# A nanobody against a Rhizophagus HMG box protein

One loop asparagine of the target, a high mobility group box domain-containing protein from Rhizophagus, hydrogen-bonds to the starting nanobody through both its backbone and its side chain. All structures and effects on binding described here come from computation rather than laboratory tests.

Target: MMNFQPGTDEEIVVNSTYNFNLDIEILLNTSFTPRRARHIQRLHLAYHPRPPNPFILYRKDKAVGPEFVGLKTSELSRRIADMWRNESAEVKDLFHALARMAKRRYWNTYNYH

Starting nanobody: EVQLVESGGGLVQAGGSLRLFCAASGFIDSGGAAAWLRQAPGKRREWVALINFQGRPTYADSVKDRFTISRDNAKNTVSLQMNSLKPEDTAIYFCARIFSVDDVLWGQGTQVTVSS

Predicted complex (target, then binder):
Amino acid sequence: MMNFQPGTDEEIVVNSTYNFNLDIEILLNTSFTPRRARHIQRLHLAYHPRPPNPFILYRKDKAVGPEFVGLKTSELSRRIADMWRNESAEVKDLFHALARMAKRRYWNTYNYH
Amino acid sequence: EVQLVESGGGLVQAGGSLRLFCAASGFIDSGGAAAWLRQAPGKRREWVALINFQGRPTYADSVKDRFTISRDNAKNTVSLQMNSLKPEDTAIYFCARIFSVDDVLWGQGTQVTVSS
């Protein structure tokens, strides 16, 4: 059952001590980048992107960190999955909150356009 | 298309210092990580320093305590202070802005040559 409480999610994010590699706005955006957003926008009428889950957001942020520069995608994904499995409850709660916020933005994007 | 432009490279004696700068030719999002990488002749490109969105720097072991990366989000610039330079630091240095594993904006590179 989805539990959505907008003020609570924002409080979790604001109070977190997690050190983000990327701006949270980049993580919450359902488009990838200005260059990739232009390409996906041209194809938008063909499909809808799905909102990311908490692990996908965690991976996006970790993957641009210094420990993963230059690694092959398969090795990078495996190592980040291991890190996620061992993450603290606080960090998991953070990325669950971010995933709920991203899902809210997905809903607003595709229902109010 | 927006491009990153590096400056500050050149020839310097071992033990000397250089400061590299990286600026964009137009607007880019300030929200990604920024990095410096280098490529010596005949070698693969290696990372040198990274500064994340929240300002935390990380360095390759070979340059730790000699190099300092910094960013100015108001000017949307990135710099690399390189002290105690060694001949092994000779390379083309590239600036990068990293928004995802598949979305990296690169500069064309600036040559740094350290003579013994």

With each chain numbered sequentially, rather than by an antibody scheme, that asparagine is N21. The binder's CDR2 and CDR1 meet its loop between N19 and D23. CDR3 touches target T33, A63 and V64, while framework residue W47 rests on target P66 and V69.

Every swap is in the binder. Each mutant is built on the template, the best design so far, and its swaps are dropped unless it becomes the new template.

## The edge of CDR2

The first mutant carries T58→Y, replacing a CDR2 threonine that lies against target P66. The swap is predicted to leave the binder holding the target more tightly, and this mutant becomes the template. Y58 touches the same proline, and its flat aromatic face probably covers that ring better than a small, branched threonine can.

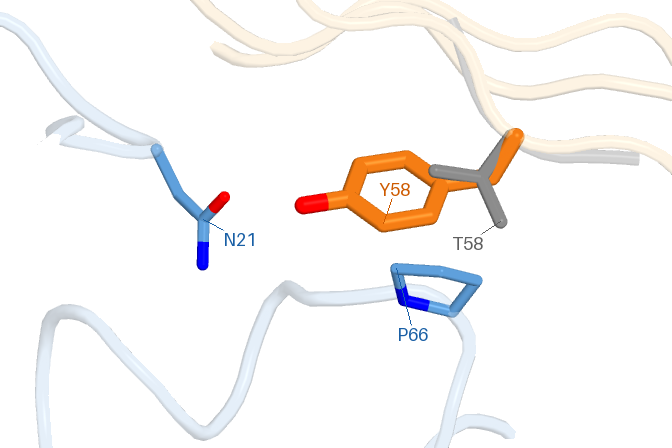
T58→Y near target N21 and P66, with the old side chain gray, the new one orange and target residues blue. Each close-up shows one of several predicted models, with close polar atoms joined by dashes; the description keeps to bonds found in a majority of the models.

## CDR1 and CDR2 along the asparagine loop

The next mutant combines G31→N, Y58→V and S100→N. In CDR1, G31 shares a backbone hydrogen bond with target D23; Y58 covers target P66, and S100 in CDR3 grazes target V64. Predicted affinity falls sharply relative to the template. No reliable bound arrangement emerges, so the contacts cannot single out a cause.

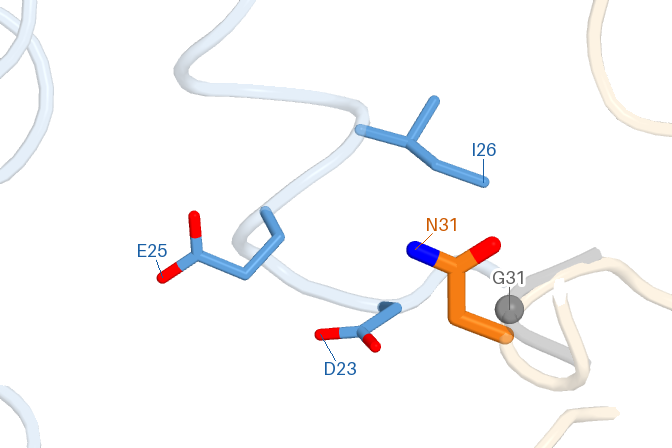
G31→N, laid onto the template's pose, near target D23, E25 and I26.

G31→T, F53→W and F99→T alter all three CDRs. Besides the glycine at target D23, they replace F53, which pairs backbones with target N21 and lies against L22 and D23, and F99, which touches target I26. Together they are expected to impair binding severely. The binder cannot be placed with confidence; crowding near D23 and reduced cover of I26 are both possible reasons.

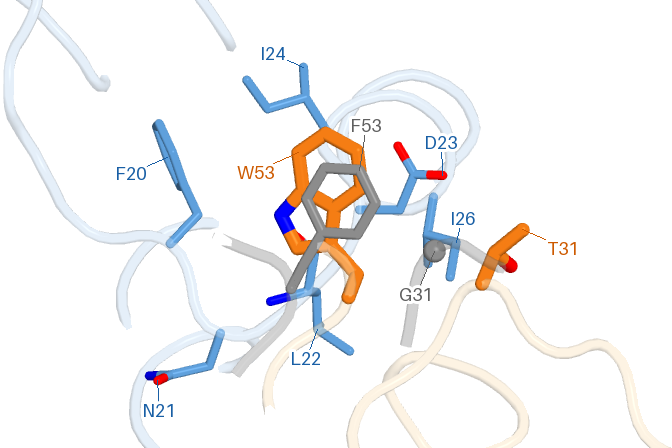
F53→W and G31→T beside target F20 to I24 and I26.

G31→D and F53→Y change the two residues that meet target D23. Compared with the template, this mutant shows a predicted loss of affinity. Yet both backbone bonds survive, and Y53 adds a hydrogen bond to D23. Binder S30 also reaches target I26, A33 pairs backbones with target N21, and D103 forms a salt bridge with target R35. These gains do not explain the loss, though a new carboxylate near the acidic D23 may be costly.

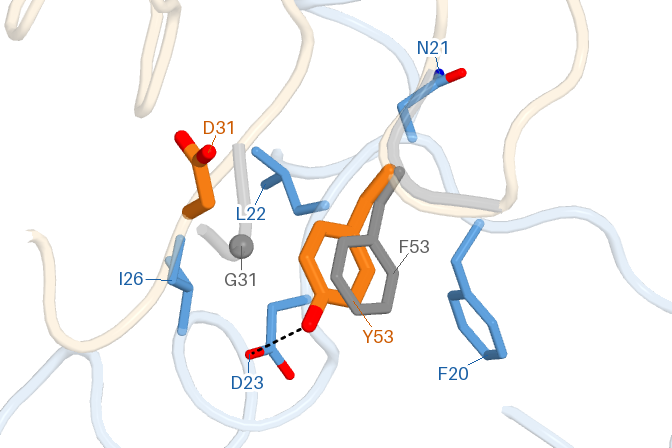
F53→Y and G31→D beside target F20 to D23 and I26.

G31→V and N52→L replace the backbone partner of target D23 and a CDR2 asparagine that hydrogen-bonds to target N19 and N21. Against the template, the computed outcome is a large loss. No dependable complex is found. Leucine cannot make asparagine's side-chain hydrogen bonds, but the valine could also be responsible.

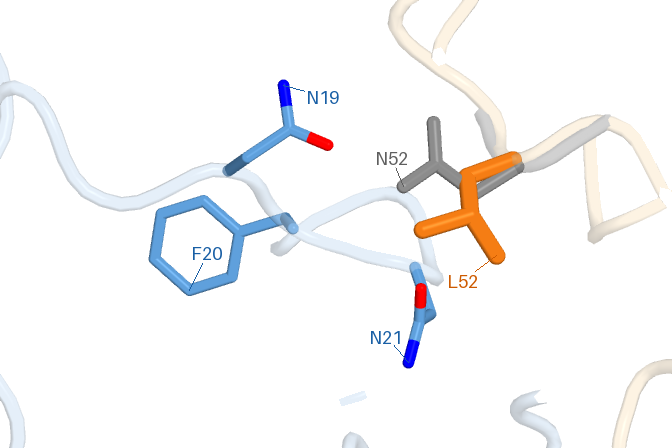
N52→L, laid onto the template's pose, near target N19, F20 and N21.

F53→L alone exchanges the ring lying on target L22 and D23 for a branched aliphatic group. The binder is predicted to hold the target far less tightly, and its position becomes uncertain. Hydrophobicity alone seems insufficient here, perhaps because a flat ring fits the loop better.

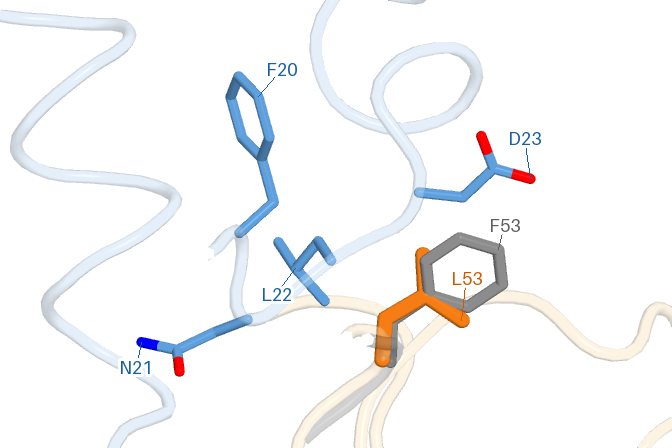
F53→L, laid onto the template's pose, beside target F20 to D23.

F53→D replaces the same ring, over target L22 and D23, with a short acid. Modelled affinity decreases relative to the template. D53 keeps the backbone bond to N21, touches L22 and hydrogen-bonds to the backbone of D23, but sits near that residue's negative charge. The binder shifts, gaining contacts with target L22, V64 and V69, while G31 loses its bond to D23 and N52 its bonds to N19 and N21. Repulsion and the missing ring plausibly both contribute.

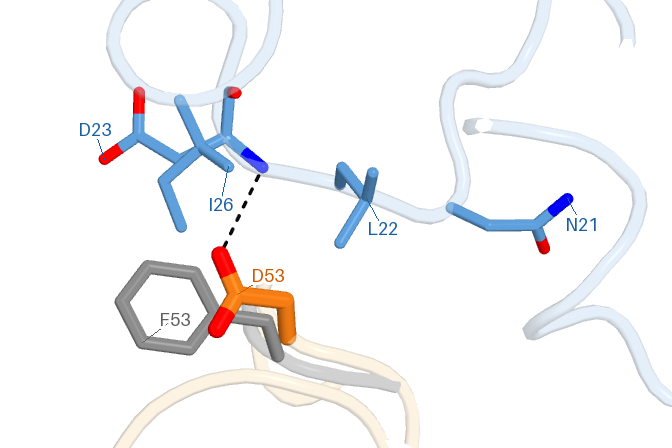
F53→D near target N21, L22, D23 and I26, with the template laid onto the new pose.

## The flanks of the loop site

A33→S, Q54→N and R56→I come together. A33 in CDR1 brushes target N21, L22 and V64. In CDR2, Q54 touches and hydrogen-bonds to target N19 and F20, and R56 leans on N19. The set is expected to impair binding. S33 bonds to the V64 backbone, I56 still touches N19, and binder L50 reaches target V69. However, N54 retains only the bond to the F20 backbone, and binder V101 leaves target A63. Shorter reach at 54 may matter, although no swap is isolated.

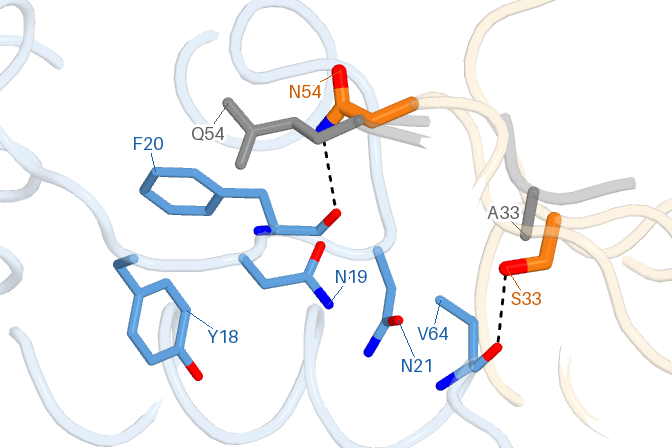
Q54→N and A33→S near target Y18 to N21 and V64.

G31→I, Q54→N and Y58→L alter the partners of target D23, of N19 and F20, and of P66, respectively. Next to the template, the mutant shows a steep drop in predicted affinity. With no trustworthy arrangement to inspect, bulk at 31, a shorter amide at 54 and the missing ring at 58 all remain candidate causes.

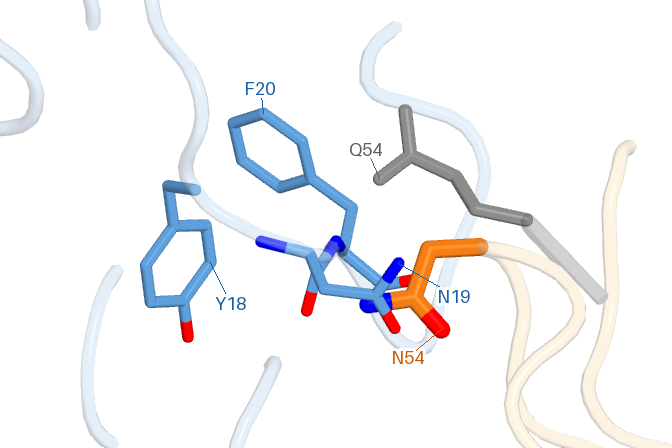
Q54→N, laid onto the template's pose, near target Y18, N19 and F20.

F53→K and V101→Y replace the ring on target L22 and D23 and a CDR3 valine touching A63 in a target helix. The modelled result is a heavy loss against the template. The binder finds no convincing placement. Lysine might seem a natural partner for D23, but any attraction apparently fails to offset losing the ring, enlarging residue 101, or both.

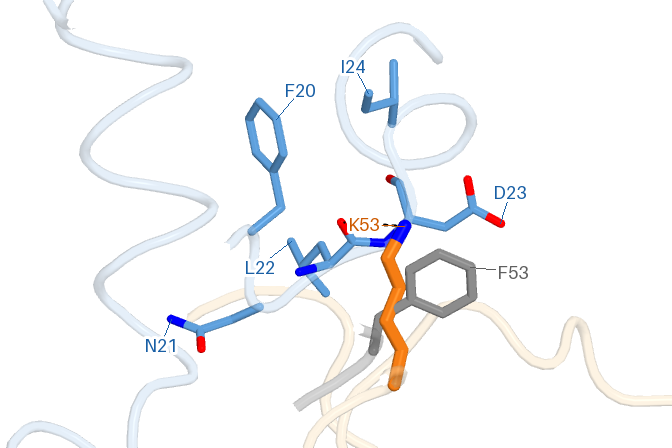
F53→K beside target F20 to I24.

In the mutant with G32→Y, Y58→E and F99→A, the outgoing CDR1 glycine skims target N21, L22 and I26, while the outgoing rings cover target P66 and I26. These swaps are predicted to leave binding much weaker. The new contacts cannot be assigned, but stripping two rings from nonpolar partners while inserting another at a glycine plausibly spoils the fit.

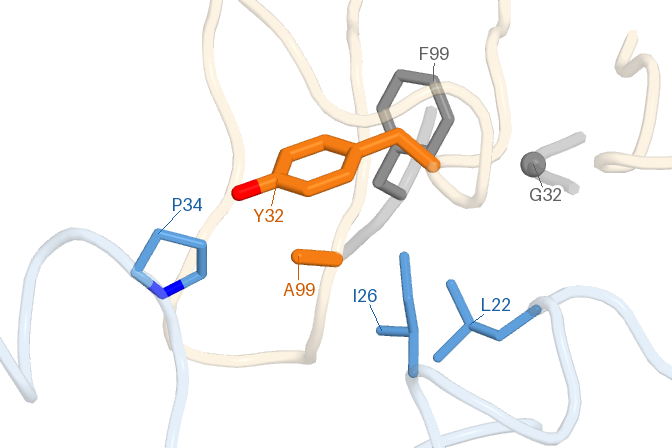
F99→A and G32→Y near target L22, I26 and P34.

## The hydrogen bonds from N19 to D23

N52→S shortens the binder residue that bridges target N19 and N21. Computed affinity declines from that of the template. S52 still bonds to N19 and touches N21, but its hydrogen bond to N21 is gone, as is the one from binder Q54 to N19. Asparagine's amide, with separate donor and acceptor atoms, probably spans this site better than a single hydroxyl.

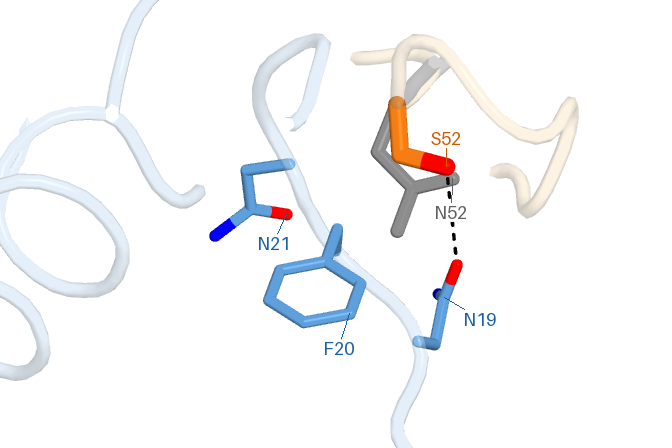
N52→S near target N19, F20 and N21.

F53→V puts a small, branched side chain in place of the ring on target L22 and D23. It is expected to weaken binding. V53 keeps the backbone bond and touches N21, L22 and D23. Binder Q54 loses its hydrogen bonds to target N19 and F20, while Y58 gains one to N19 and D103 meets target T33. Valine likely covers less surface than a ring, though the contacts do not explain why it fares better than leucine.

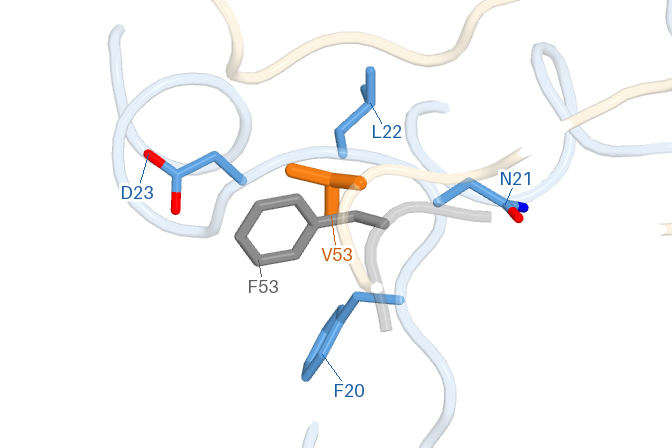
F53→V beside target F20 to D23.

G31→S adds a small side chain to the glycine paired with the target's D23 backbone. With the template as reference, the prediction is a large loss. That bond persists, and the serine touches D23 and I26. Binder L50 gains target V69 and Y58 bonds to target N19, but Q54 loses N19 and its bond to F20. Even a small side chain may crowd this spot or disfavor a backbone shape open to glycine, which would fit the poor showing of every mutant altered at 31.

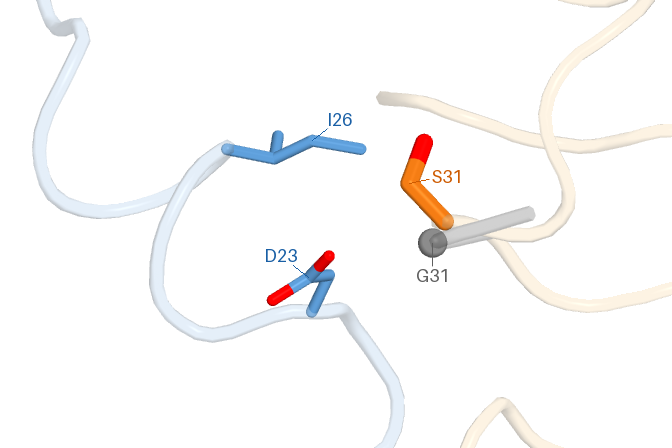
G31→S near target D23 and I26.

## The nonpolar surfaces at I26 and V64

I28→V, G32→P and F99→Y change a CDR1 isoleucine with no lasting target contact, the glycine that skims target N21, L22 and I26, and the CDR3 ring on I26. The mutant is predicted to bind more tightly and becomes the template, with all three swaps retained.

V28 still makes no steady contact, P32 rests on I26, and Y99 spreads across target I26, S31, F32 and T33. Binder V2 reaches target P34, Y58 bonds to target N19, and D103 bonds to the T33 backbone. Meanwhile L50 leaves target P66, and Q54 loses its bonds to N19 and F20, so those bonds appear dispensable. Proline may stiffen CDR1 while tyrosine widens the interface, but their contributions cannot be separated.

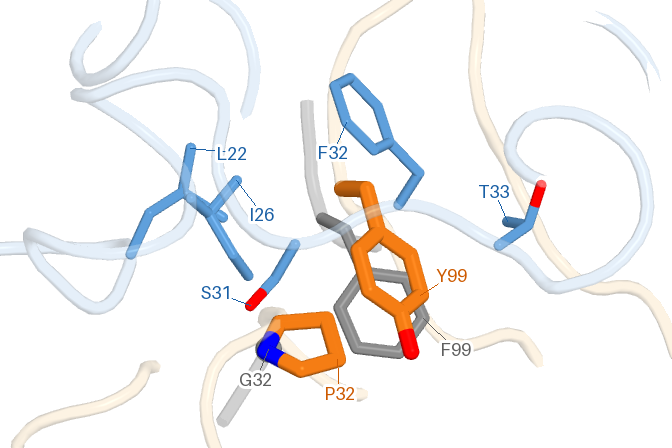
F99→Y and G32→P near target L22, I26, S31, F32 and T33, with the earlier binder laid onto the new pose.

A33→V and F53→Y enlarge an alanine that now just brushes target N21 and L22, and add a hydroxyl to the ring on L22 and D23. Predicted affinity increases over the template, and both swaps are kept. V33 fits against target N21 and V64, Y53 preserves the phenylalanine's contacts, and binder L50 returns to target P66. Valine may fill a gap between the target's loop and helix, although neither swap is tested alone.

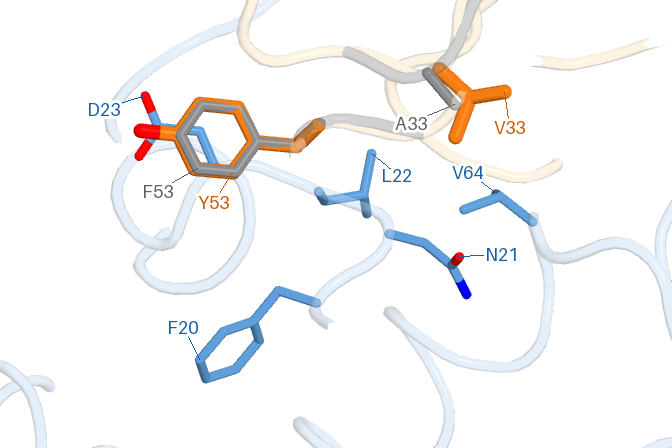
F53→Y and A33→V near target F20 to D23 and V64.

## The whole interface

This last mutant is the best design overall, with predicted binding far better than at the start. It carries I28→V, G32→P, A33→V, F53→Y, T58→Y and F99→Y.

Final nanobody: EVQLVESGGGLVQAGGSLRLFCAASGFVDSGPVAAWLRQAPGKRREWVALINYQGRPYYADSVKDRFTISRDNAKNTVSLQMNSLKPEDTAIYFCARIYSVDDVLWGQGTQVTVSS

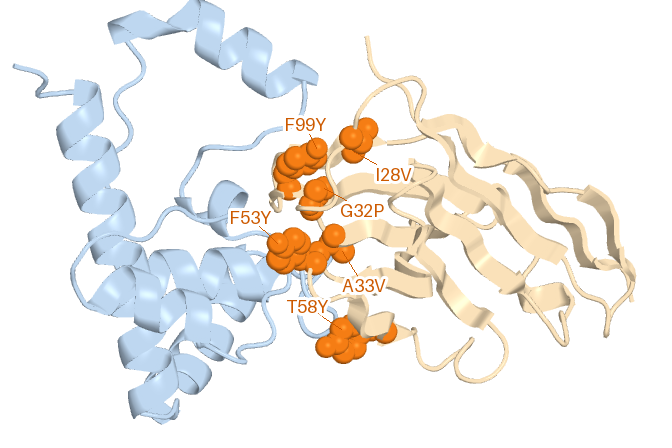
The final complex, with the target pale blue, the binder pale orange and side chains that differ from the start as orange spheres.

Along the target's N19 to D23 loop, the predictions favor backbone pairing through a glycine at binder position 31 and a phenylalanine or tyrosine at 53, with an asparagine at 52 bridging N19 and N21. They also favor tyrosine at 58, over target P66. As parts of combined swaps, they favor proline at 32 and tyrosine at 99 against target I26, and valine at 33 against N21 and V64.

Around this core, nonpolar binder residues W47, L50, I98 and V101 cover the target patch formed by A63, V64, P66 and V69. Binder D103 hydrogen-bonds to target T33 and touches R36, and E1 forms a salt bridge with target R38.

The predictions disfavor adding a side chain at 31, shortening 52, or trading the ring at 53 for an aliphatic or acidic group. Extra contacts elsewhere do not make up for a disturbed fit along the loop.